This site poses a mixed chemical problem: a binder must cover an exposed tryptophan and its neighboring strand residues while also accommodating loops and a helix rich in basic side chains. The target is a LytTR family transcriptional regulator from Terrabacteria group bacterium ANGP1, possibly a single domain of it, and the binder is a 63-residue miniprotein. All structures, and every gain, loss or tie described here, are computed rather than measured.

Target sequence: MVTPEAVSPMPQAASKRLSDLLVLWSSGPPAEGVAEPGAGAEPALDRLPVRLDGEIRLLPIRDVIYCYADGDRTMLVTRTGELRSHLSLSRLAERLEPFRFFRCHRAYLVNLGNVCSVIPWTRNAFSLTLEGGKEVPLSKHRVGELRKLLNW

Starting binder: SREDRRALARYLARQGFSYEDVTDPNRPEPSEARQDDQNAALLRFFQRNPAAKESFRRALRRQ

Structure prediction before any mutation:
Amino acid sequence: MVTPEAVSPMPQAASKRLSDLLVLWSSGPPAEGVAEPGAGAEPALDRLPVRLDGEIRLLPIRDVIYCYADGDRTMLVTRTGELRSHLSLSRLAERLEPFRFFRCHRAYLVNLGNVCSVIPWTRNAFSLTLEGGKEVPLSKHRVGELRKLLNW
Amino acid sequence: SREDRRALARYLARQGFSYEDVTDPNRPEPSEARQDDQNAALLRFFQRNPAAKESFRRALRRQ
Repeated sequence: MVTPEAVSPMPQAASKRLSDLLVLWSSGPPAEGVAEPGAGAEPALDRLPVRLDGEIRLLPIRDVIYCYADGDRTMLVTRTGELRSHLSLSRLAERLEPFRFFRCHRAYLVNLGNVCSVIPWTRNAFSLTLEGGKEVPLSKHRVGELRKLLNW
Repeated sequence: SREDRRALARYLARQGFSYEDVTDPNRPEPSEARQDDQNAALLRFFQRNPAAKESFRRALRRQ
């Protein structure tokens, strides 16, 4: 029987939806707005180039639900289907960090705006439920960072 | 359920993981990479066995 130890009473404390917390977080001021102007001089482009059908299409980043690594492939899961990325998952994590993506697992990168809940299946096995019924793993050693981001 | 637990144990064994390594908090912690693999295996089992997933989820809710 897989009976989780009480890691944290996540469902009761989440009377607010995760997306509601993320909206508040994204609308807040930068933590260090006094930093050198050159450090954030140009806003990141909100499109992601993907190679498809002999062209480079500019995919709106908001349409990406999560990304995953599958062997030597890196895949983008979007609302309309899956696309292959020419960037590694690590490169995607760097590129998408300004858009509130989170490396939740060695093989997964998730758009936090689509996360609905955290499930602590066991002491060492967590998952994130996403809008649309999808679910991705959350590594135990990454829970601490996520908790800080969500003030949980 | 007992049957769902056995099915999970069989699935994990085929992936090279013991059921107790995934579920027993008193076992030594595996490496982070092995934990990630075990976590993904558990979720793949649930994806393939929705009734079992719901059974385990009900157990979590009952506290």

Mutations always refer to the binder, and each round is compared with the incumbent, the best design up to that point.

## Round 1

Lys53→Arg improves the modelled interface and is carried forward. In helix 4, either side chain lies against target Trp121 and forms a salt bridge with target Glu135. Since the partners are unchanged, the gain may come from the flat guanidinium group, which is well suited to meeting both an indole ring and a carboxylate.

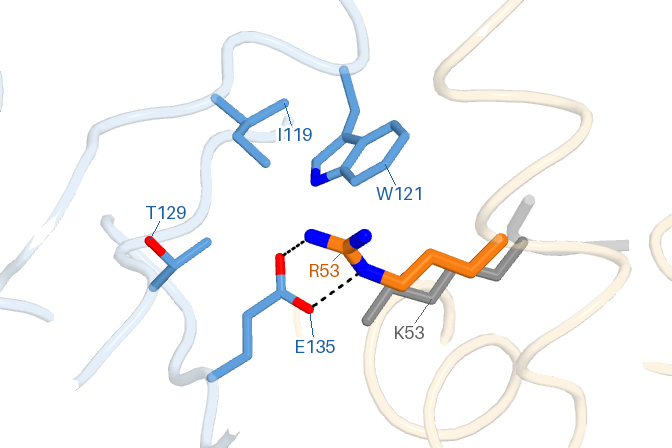
Lys53→Arg near target Trp121 and Glu135, with the old side chain in gray, the new one in orange and target residues in blue. Here and below, any dashes link polar atoms that lie close in one sampled model; some don't hold up in repeat predictions, and the text doesn't count them.

## Round 2

With Glu20→Asp/Arg53→Lys, the modelled interface deteriorates, so the incumbent stays. Position 20, in helix 2, has no persistent target contact in either form, and Lys53 retains target Trp121 and Glu135. Undoing the previous gain probably accounts for the decline, although Asp20 may contribute.

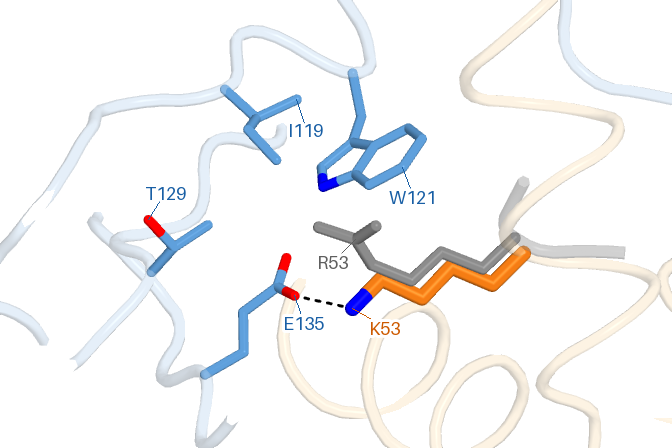
Arg53→Lys beside target Trp121 and Glu135.

## Round 3

Arg5→His/Arg53→Ala causes a severe deterioration, and the binder can no longer be placed with confidence. Arg5, in helix 1, had no stable partner on the target. Alanine at 53 lacks the reach to cover target Trp121 and the charge to pair with Glu135, making it the likelier cause, though it is not tested alone.

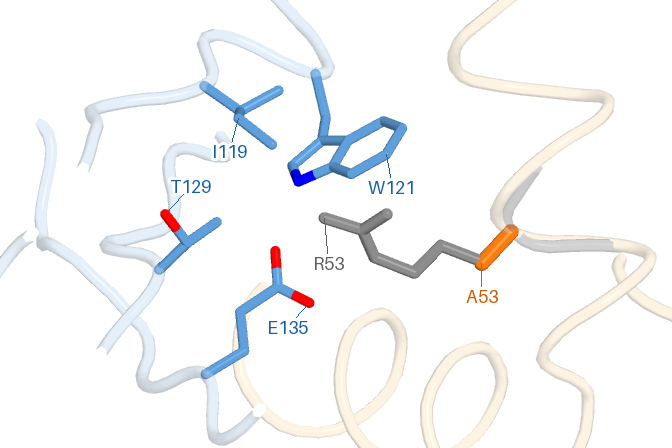
Arg53→Ala near target Trp121 and Glu135, with the variant superimposed on the earlier pose.

## Round 4

Val22→Glu makes the modelled interface worse. The helix 2 valine only grazes target Thr122, whereas glutamate hydrogen-bonds to Thr122 and to the backbone of target Arg123, against which it also rests. However, binder Pro25 loses its backbone hydrogen bond to Arg123, suggesting that the new contacts come at the expense of the adjoining binder loop.

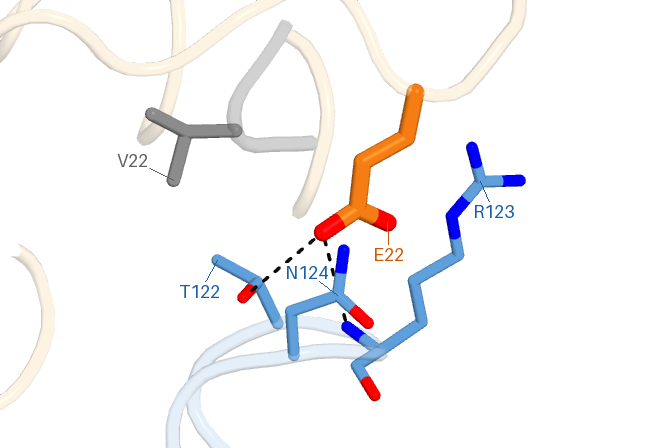
Val22→Glu near target Thr122 and Arg123, with the old binder superimposed on the new pose.

## Round 5

Asn26→Gly/Asp36→Glu improves the modelled interface and yields a new incumbent. Loop position 26 has no lasting target contact before or after. In helix 3, Asp36 already engages target His105, Arg106 and Ser139. Glu36 keeps these partners and adds a salt bridge to Arg142, a hydrogen bond to the Arg106 backbone, and packing against Ser139 and His141. The extra methylene plausibly carries the carboxylate farther into this basic patch, although an effect of glycine on the loop cannot be excluded.

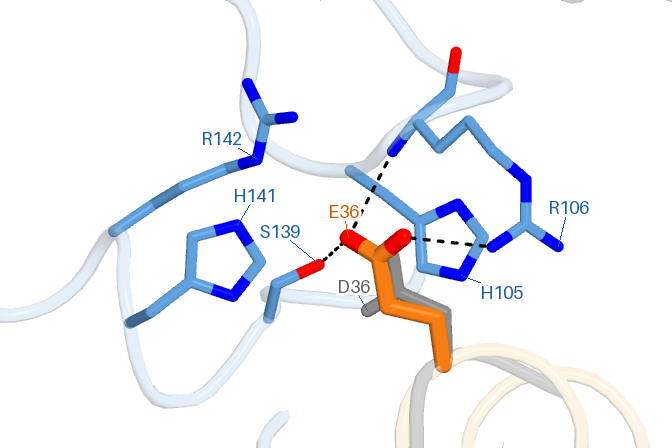
Asp36→Glu among target His105, Arg106, Ser139, His141 and Arg142.

## Round 6

Glu54→Arg leaves the modelled interface essentially unchanged and is not retained. Although this helix 4 position adjoins Arg53, neither side chain engages the target consistently, which probably explains why the charge reversal matters so little.

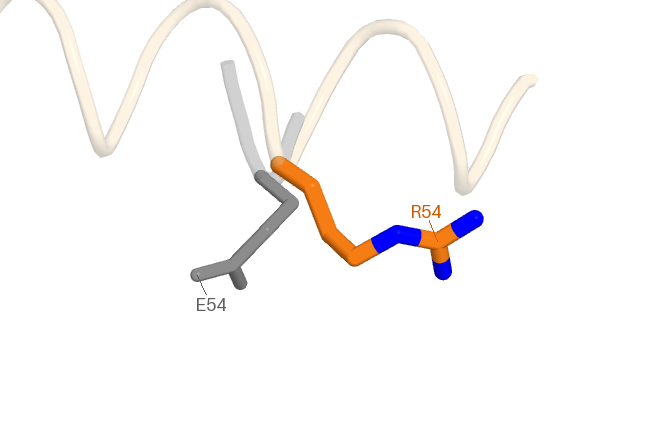
Glu54→Arg, with no target residue close enough to draw.

## Round 7

After Ser18→Asp, the modelled interface deteriorates sharply. This loop residue has no steady partner on the target in either form, but contacts shift elsewhere. Binder Tyr19 gains packing on target Thr122 and binder Glu36 a hydrogen bond to target His141, while binder Pro25, Arg27 and Pro28 lose their backbone hydrogen bonds to target Arg123. The damage thus appears indirect, through the loop that holds Arg123.

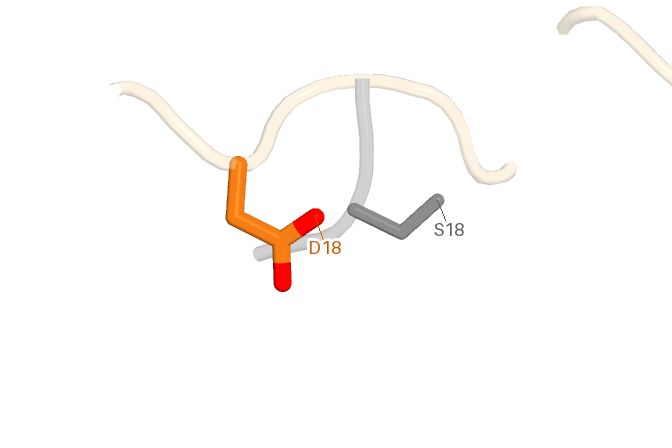
Ser18→Asp, with no target residue near enough to be shown.

## Round 8

Asp24→Val/Glu29→Leu/Arg57→Asn is much worse than the incumbent, and no reliable pose emerges. In the incumbent's loop, Asp24 only brushes target Arg123, while Glu29 rests on Arg123, hydrogen-bonds to Asn124 and pairs with Lys140. Arg57, in helix 4, covers target Ile119 and Trp121. Leucine cannot supply the polar bonds and asparagine is much shorter than arginine, so both parts of the site may suffer, but the individual effects are unresolved.

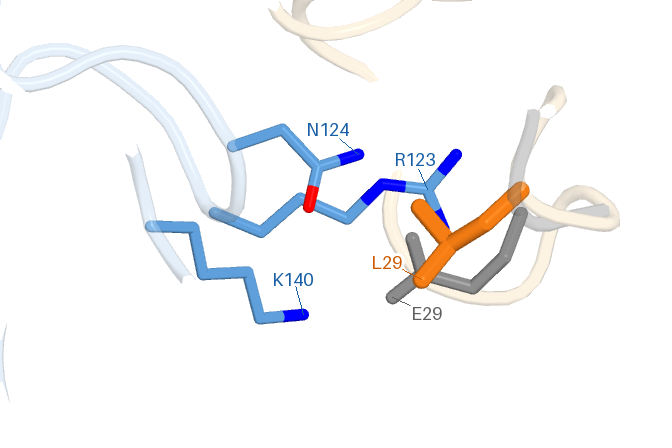
Glu29→Leu near target Arg123, Asn124 and Lys140, with the variant overlaid on the earlier pose.

## Round 9

The double mutation Phe46→Leu/Phe56→Met brings a large deterioration. Leu46, in helix 3, still meets target Trp121, and Met56, in helix 4, packs against it where phenylalanine was marginal. Binder Leu43 gains contact with target Val136, and binder Gln47 bonds to the target Glu135 backbone. However, binder Leu42 leaves Trp121 and binder Pro28 loses its bond to target Arg123. The aromatic rings may help shape the surface that receives the tryptophan.

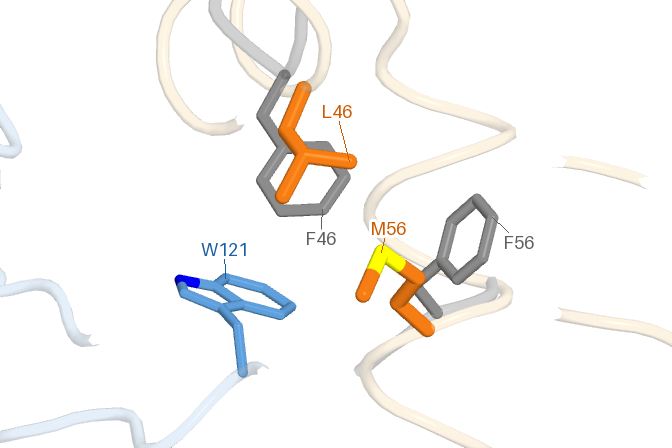
Phe46→Leu/Phe56→Met around target Trp121.

## Round 10

With Arg5→Glu/Ser18→Asp/Thr23→Phe, the modelled interface improves, and all three mutations are carried forward. Positions 5 and 18 still lack stable target contacts, and the binder Pro28 bond to target Arg123 disappears. In helix 2, Phe23 packs against target Thr122, which the smaller threonine scarcely reached. This added nonpolar contact is a plausible source of the gain, but is not isolated. Asp18 was strongly unfavorable alone, so its effect evidently depends on the surrounding sequence.

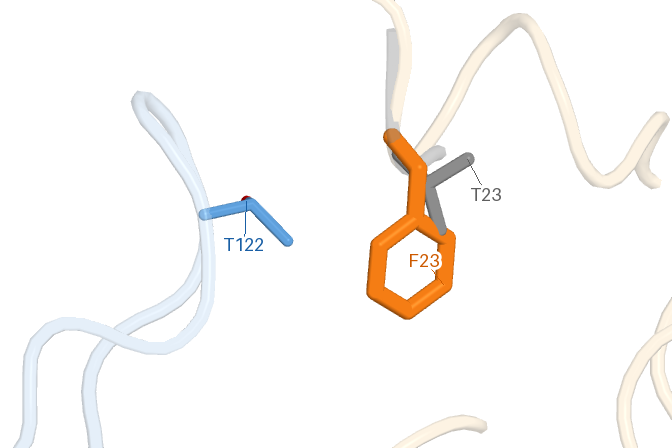
Thr23→Phe beside target Thr122.

## Round 11

Under Glu29→Leu/Glu32→Pro/Gln47→Arg, the modelled interface deteriorates. Leu29 lies against target Arg123, Asn124 and Lys140, but forfeits glutamate's salt bridges to the basic residues and its hydrogen bond to Asn124. In helix 3, Pro32 retains little of the packing on target His141, and Arg47 gains only a glancing contact with target Glu135. Nonpolar contact seems a poor substitute for charge pairing here, though proline may also disturb the helix.

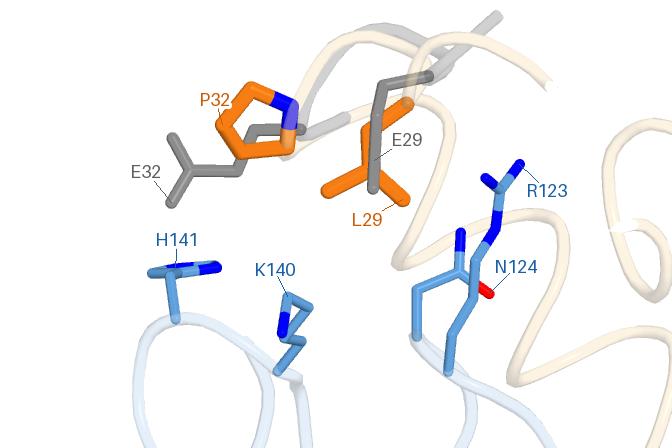
Glu29→Leu/Glu32→Pro near target Arg123, Asn124, Lys140 and His141.

## Round 12

Glu32→Leu/Phe56→Leu/Arg57→Asp degrades the modelled interface substantially. Leu32 maintains contact with target His141, and Leu56 packs on target Trp121, previously only grazed from that position. Asp57, however, gives up the contacts with target Ile119 and Trp121, and binder Glu29 loses its packing and salt bridge with target Arg123. A short carboxylate probably cannot replace arginine's long side chain on this nonpolar patch, though the other mutations may share responsibility.

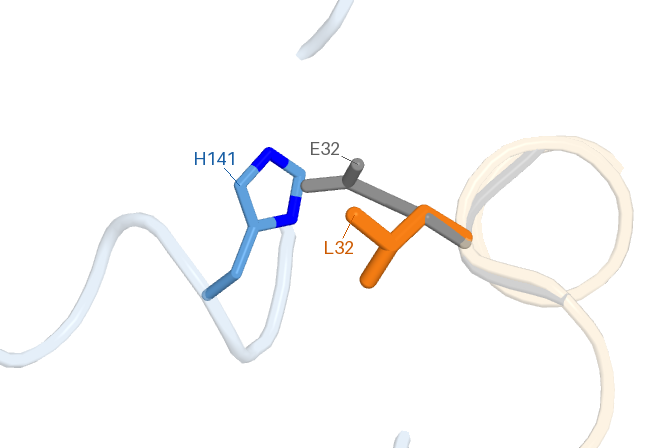
Glu32→Leu beside target His141, with the old binder overlaid on the new pose.

## Round 13

The modelled interface also deteriorates with Glu29→Ser/Leu42→Val. Ser29 hydrogen-bonds to target Arg123 but loses the salt bridges and the bond to target Asn124. Val42, in helix 3, no longer reaches target Trp121, and binder Asn39 stops packing on target Pro137. Both replacements appear too short, and serine also lacks the charge.

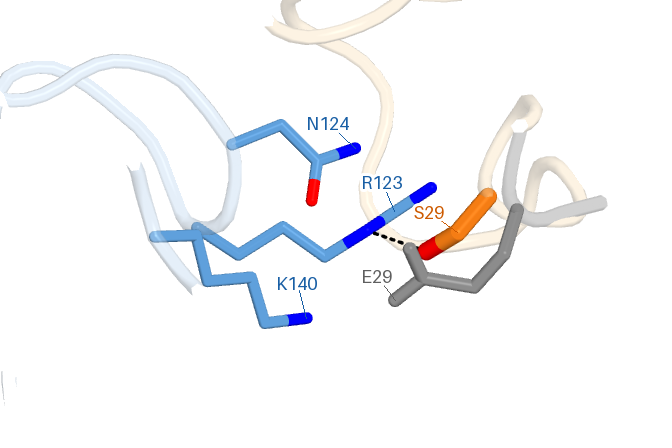
Glu29→Ser near target Arg123, Asn124 and Lys140.

## Round 14

Pro25→Asp/Glu32→Tyr produces a marked deterioration. Tyr32 rests on target His141 as glutamate did, but Asp25 loses the backbone hydrogen bond to target Arg123. Binder Phe23 also leaves target Thr122, and binder Glu29 loses its packing on Arg123 and its bond to target Asn124. These clustered losses suggest that proline's rigidity organizes the loop, although tyrosine's bulk could also displace it.

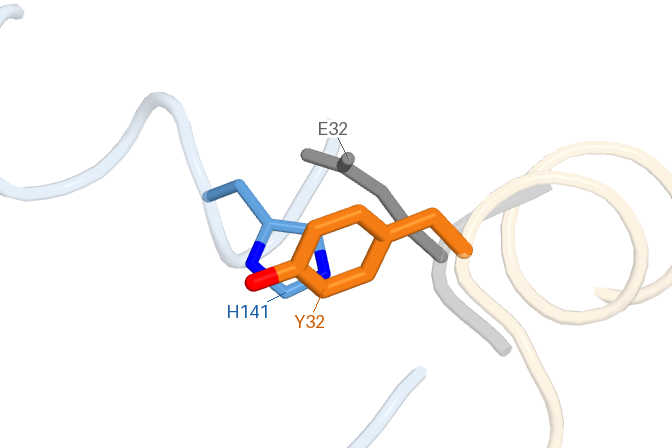
Glu32→Tyr beside target His141.

## Round 15

Phe23→Gln/Glu29→Met/Gln35→Arg gives a far poorer modelled interface. Gln23 loses target Thr122, and Met29 merely skims target Arg123 and Asn124, without salt bridges. Arg35, in helix 3, preserves the packing on Asn124. Binder Glu5 gains contact with Thr122, but binder Pro25 and Arg27 release Arg123 and binder Leu42 leaves target Trp121. Removing both the ring and the carboxylate probably loosens the hold on this target loop.

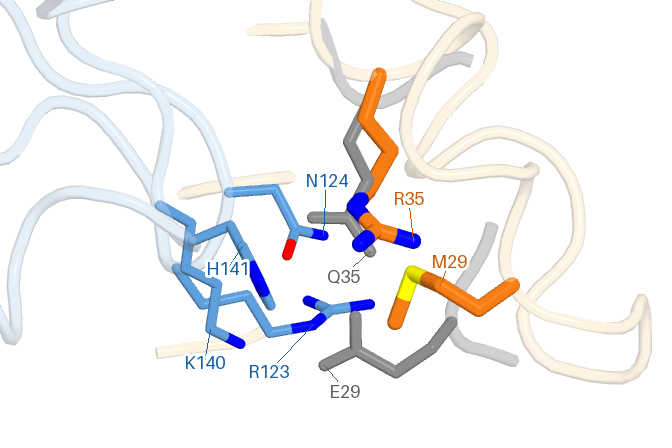
Glu29→Met/Gln35→Arg near target Arg123, Asn124, Lys140 and His141.

## Round 16

With Arg27→Lys/Ala33→Arg, the modelled interface deteriorates greatly. Lys27 preserves the loop's backbone hydrogen bond to target Arg123. In helix 3, Ala33 had a backbone hydrogen bond to target Arg106, whereas Arg33 places a positive charge next to that residue. The pose shifts, and binder Glu29 loses its salt bridge to Arg123 and its bond to target Asn124. Charge repulsion is the most likely explanation.

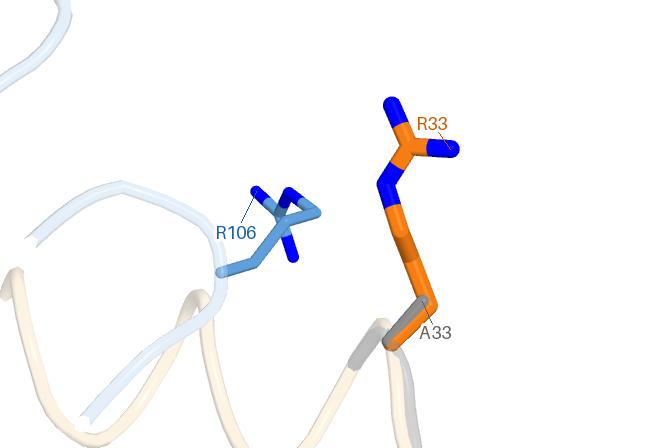
Ala33→Arg beside target Arg106, with the old binder superimposed on the new pose.

## The resulting design

The best design overall comes from round 10 and carries Arg5→Glu/Ser18→Asp/Thr23→Phe/Asn26→Gly/Asp36→Glu/Lys53→Arg. Its interface is predicted with confidence and is far better than the modelled starting interface.

Final binder: SREDERALARYLARQGFDYEDVFDPGRPEPSEARQEDQNAALLRFFQRNPAARESFRRALRRQ

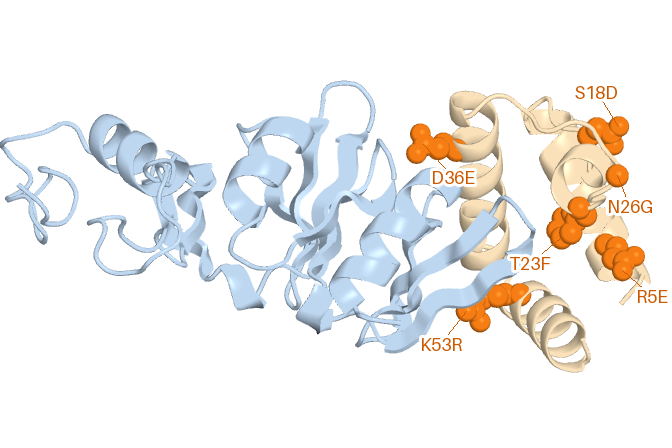
The final complex, with the target in pale blue, the binder in pale orange and side chains that differ from the start as orange spheres.

## What the target asks of a binder

The predictions favor acidic side chains facing the target's basic residues: binder Glu36 between Arg106 and Arg142, Asp37 at Arg106, and Glu29 between Arg123 and Lys140. Around target Trp121, they favor large side chains, namely binder Leu42, Phe46, Arg57 and Leu60, together with Arg53, which also pairs with target Glu135. Binder Asn39 bonds to the backbone of target Phe126 and Leu138, and binder Leu43 covers target Ser127 and Pro137, although neither is varied. At the target's Thr122–Asn124 segment, the preferred design offers a phenylalanine at 23 and a loop whose Pro25 and Arg27 backbones hold Arg123.

The predictions disfavor uncharged residues at binder position 29, shorter side chains at 42, 53 and 57, joint replacement of Phe46 and Phe56, and added positive charge beside target Arg106, although most of this evidence comes from combined mutations. They also argue against pursuing new contacts, as with Glu22, that come at the cost of the loop's hold on target Arg123.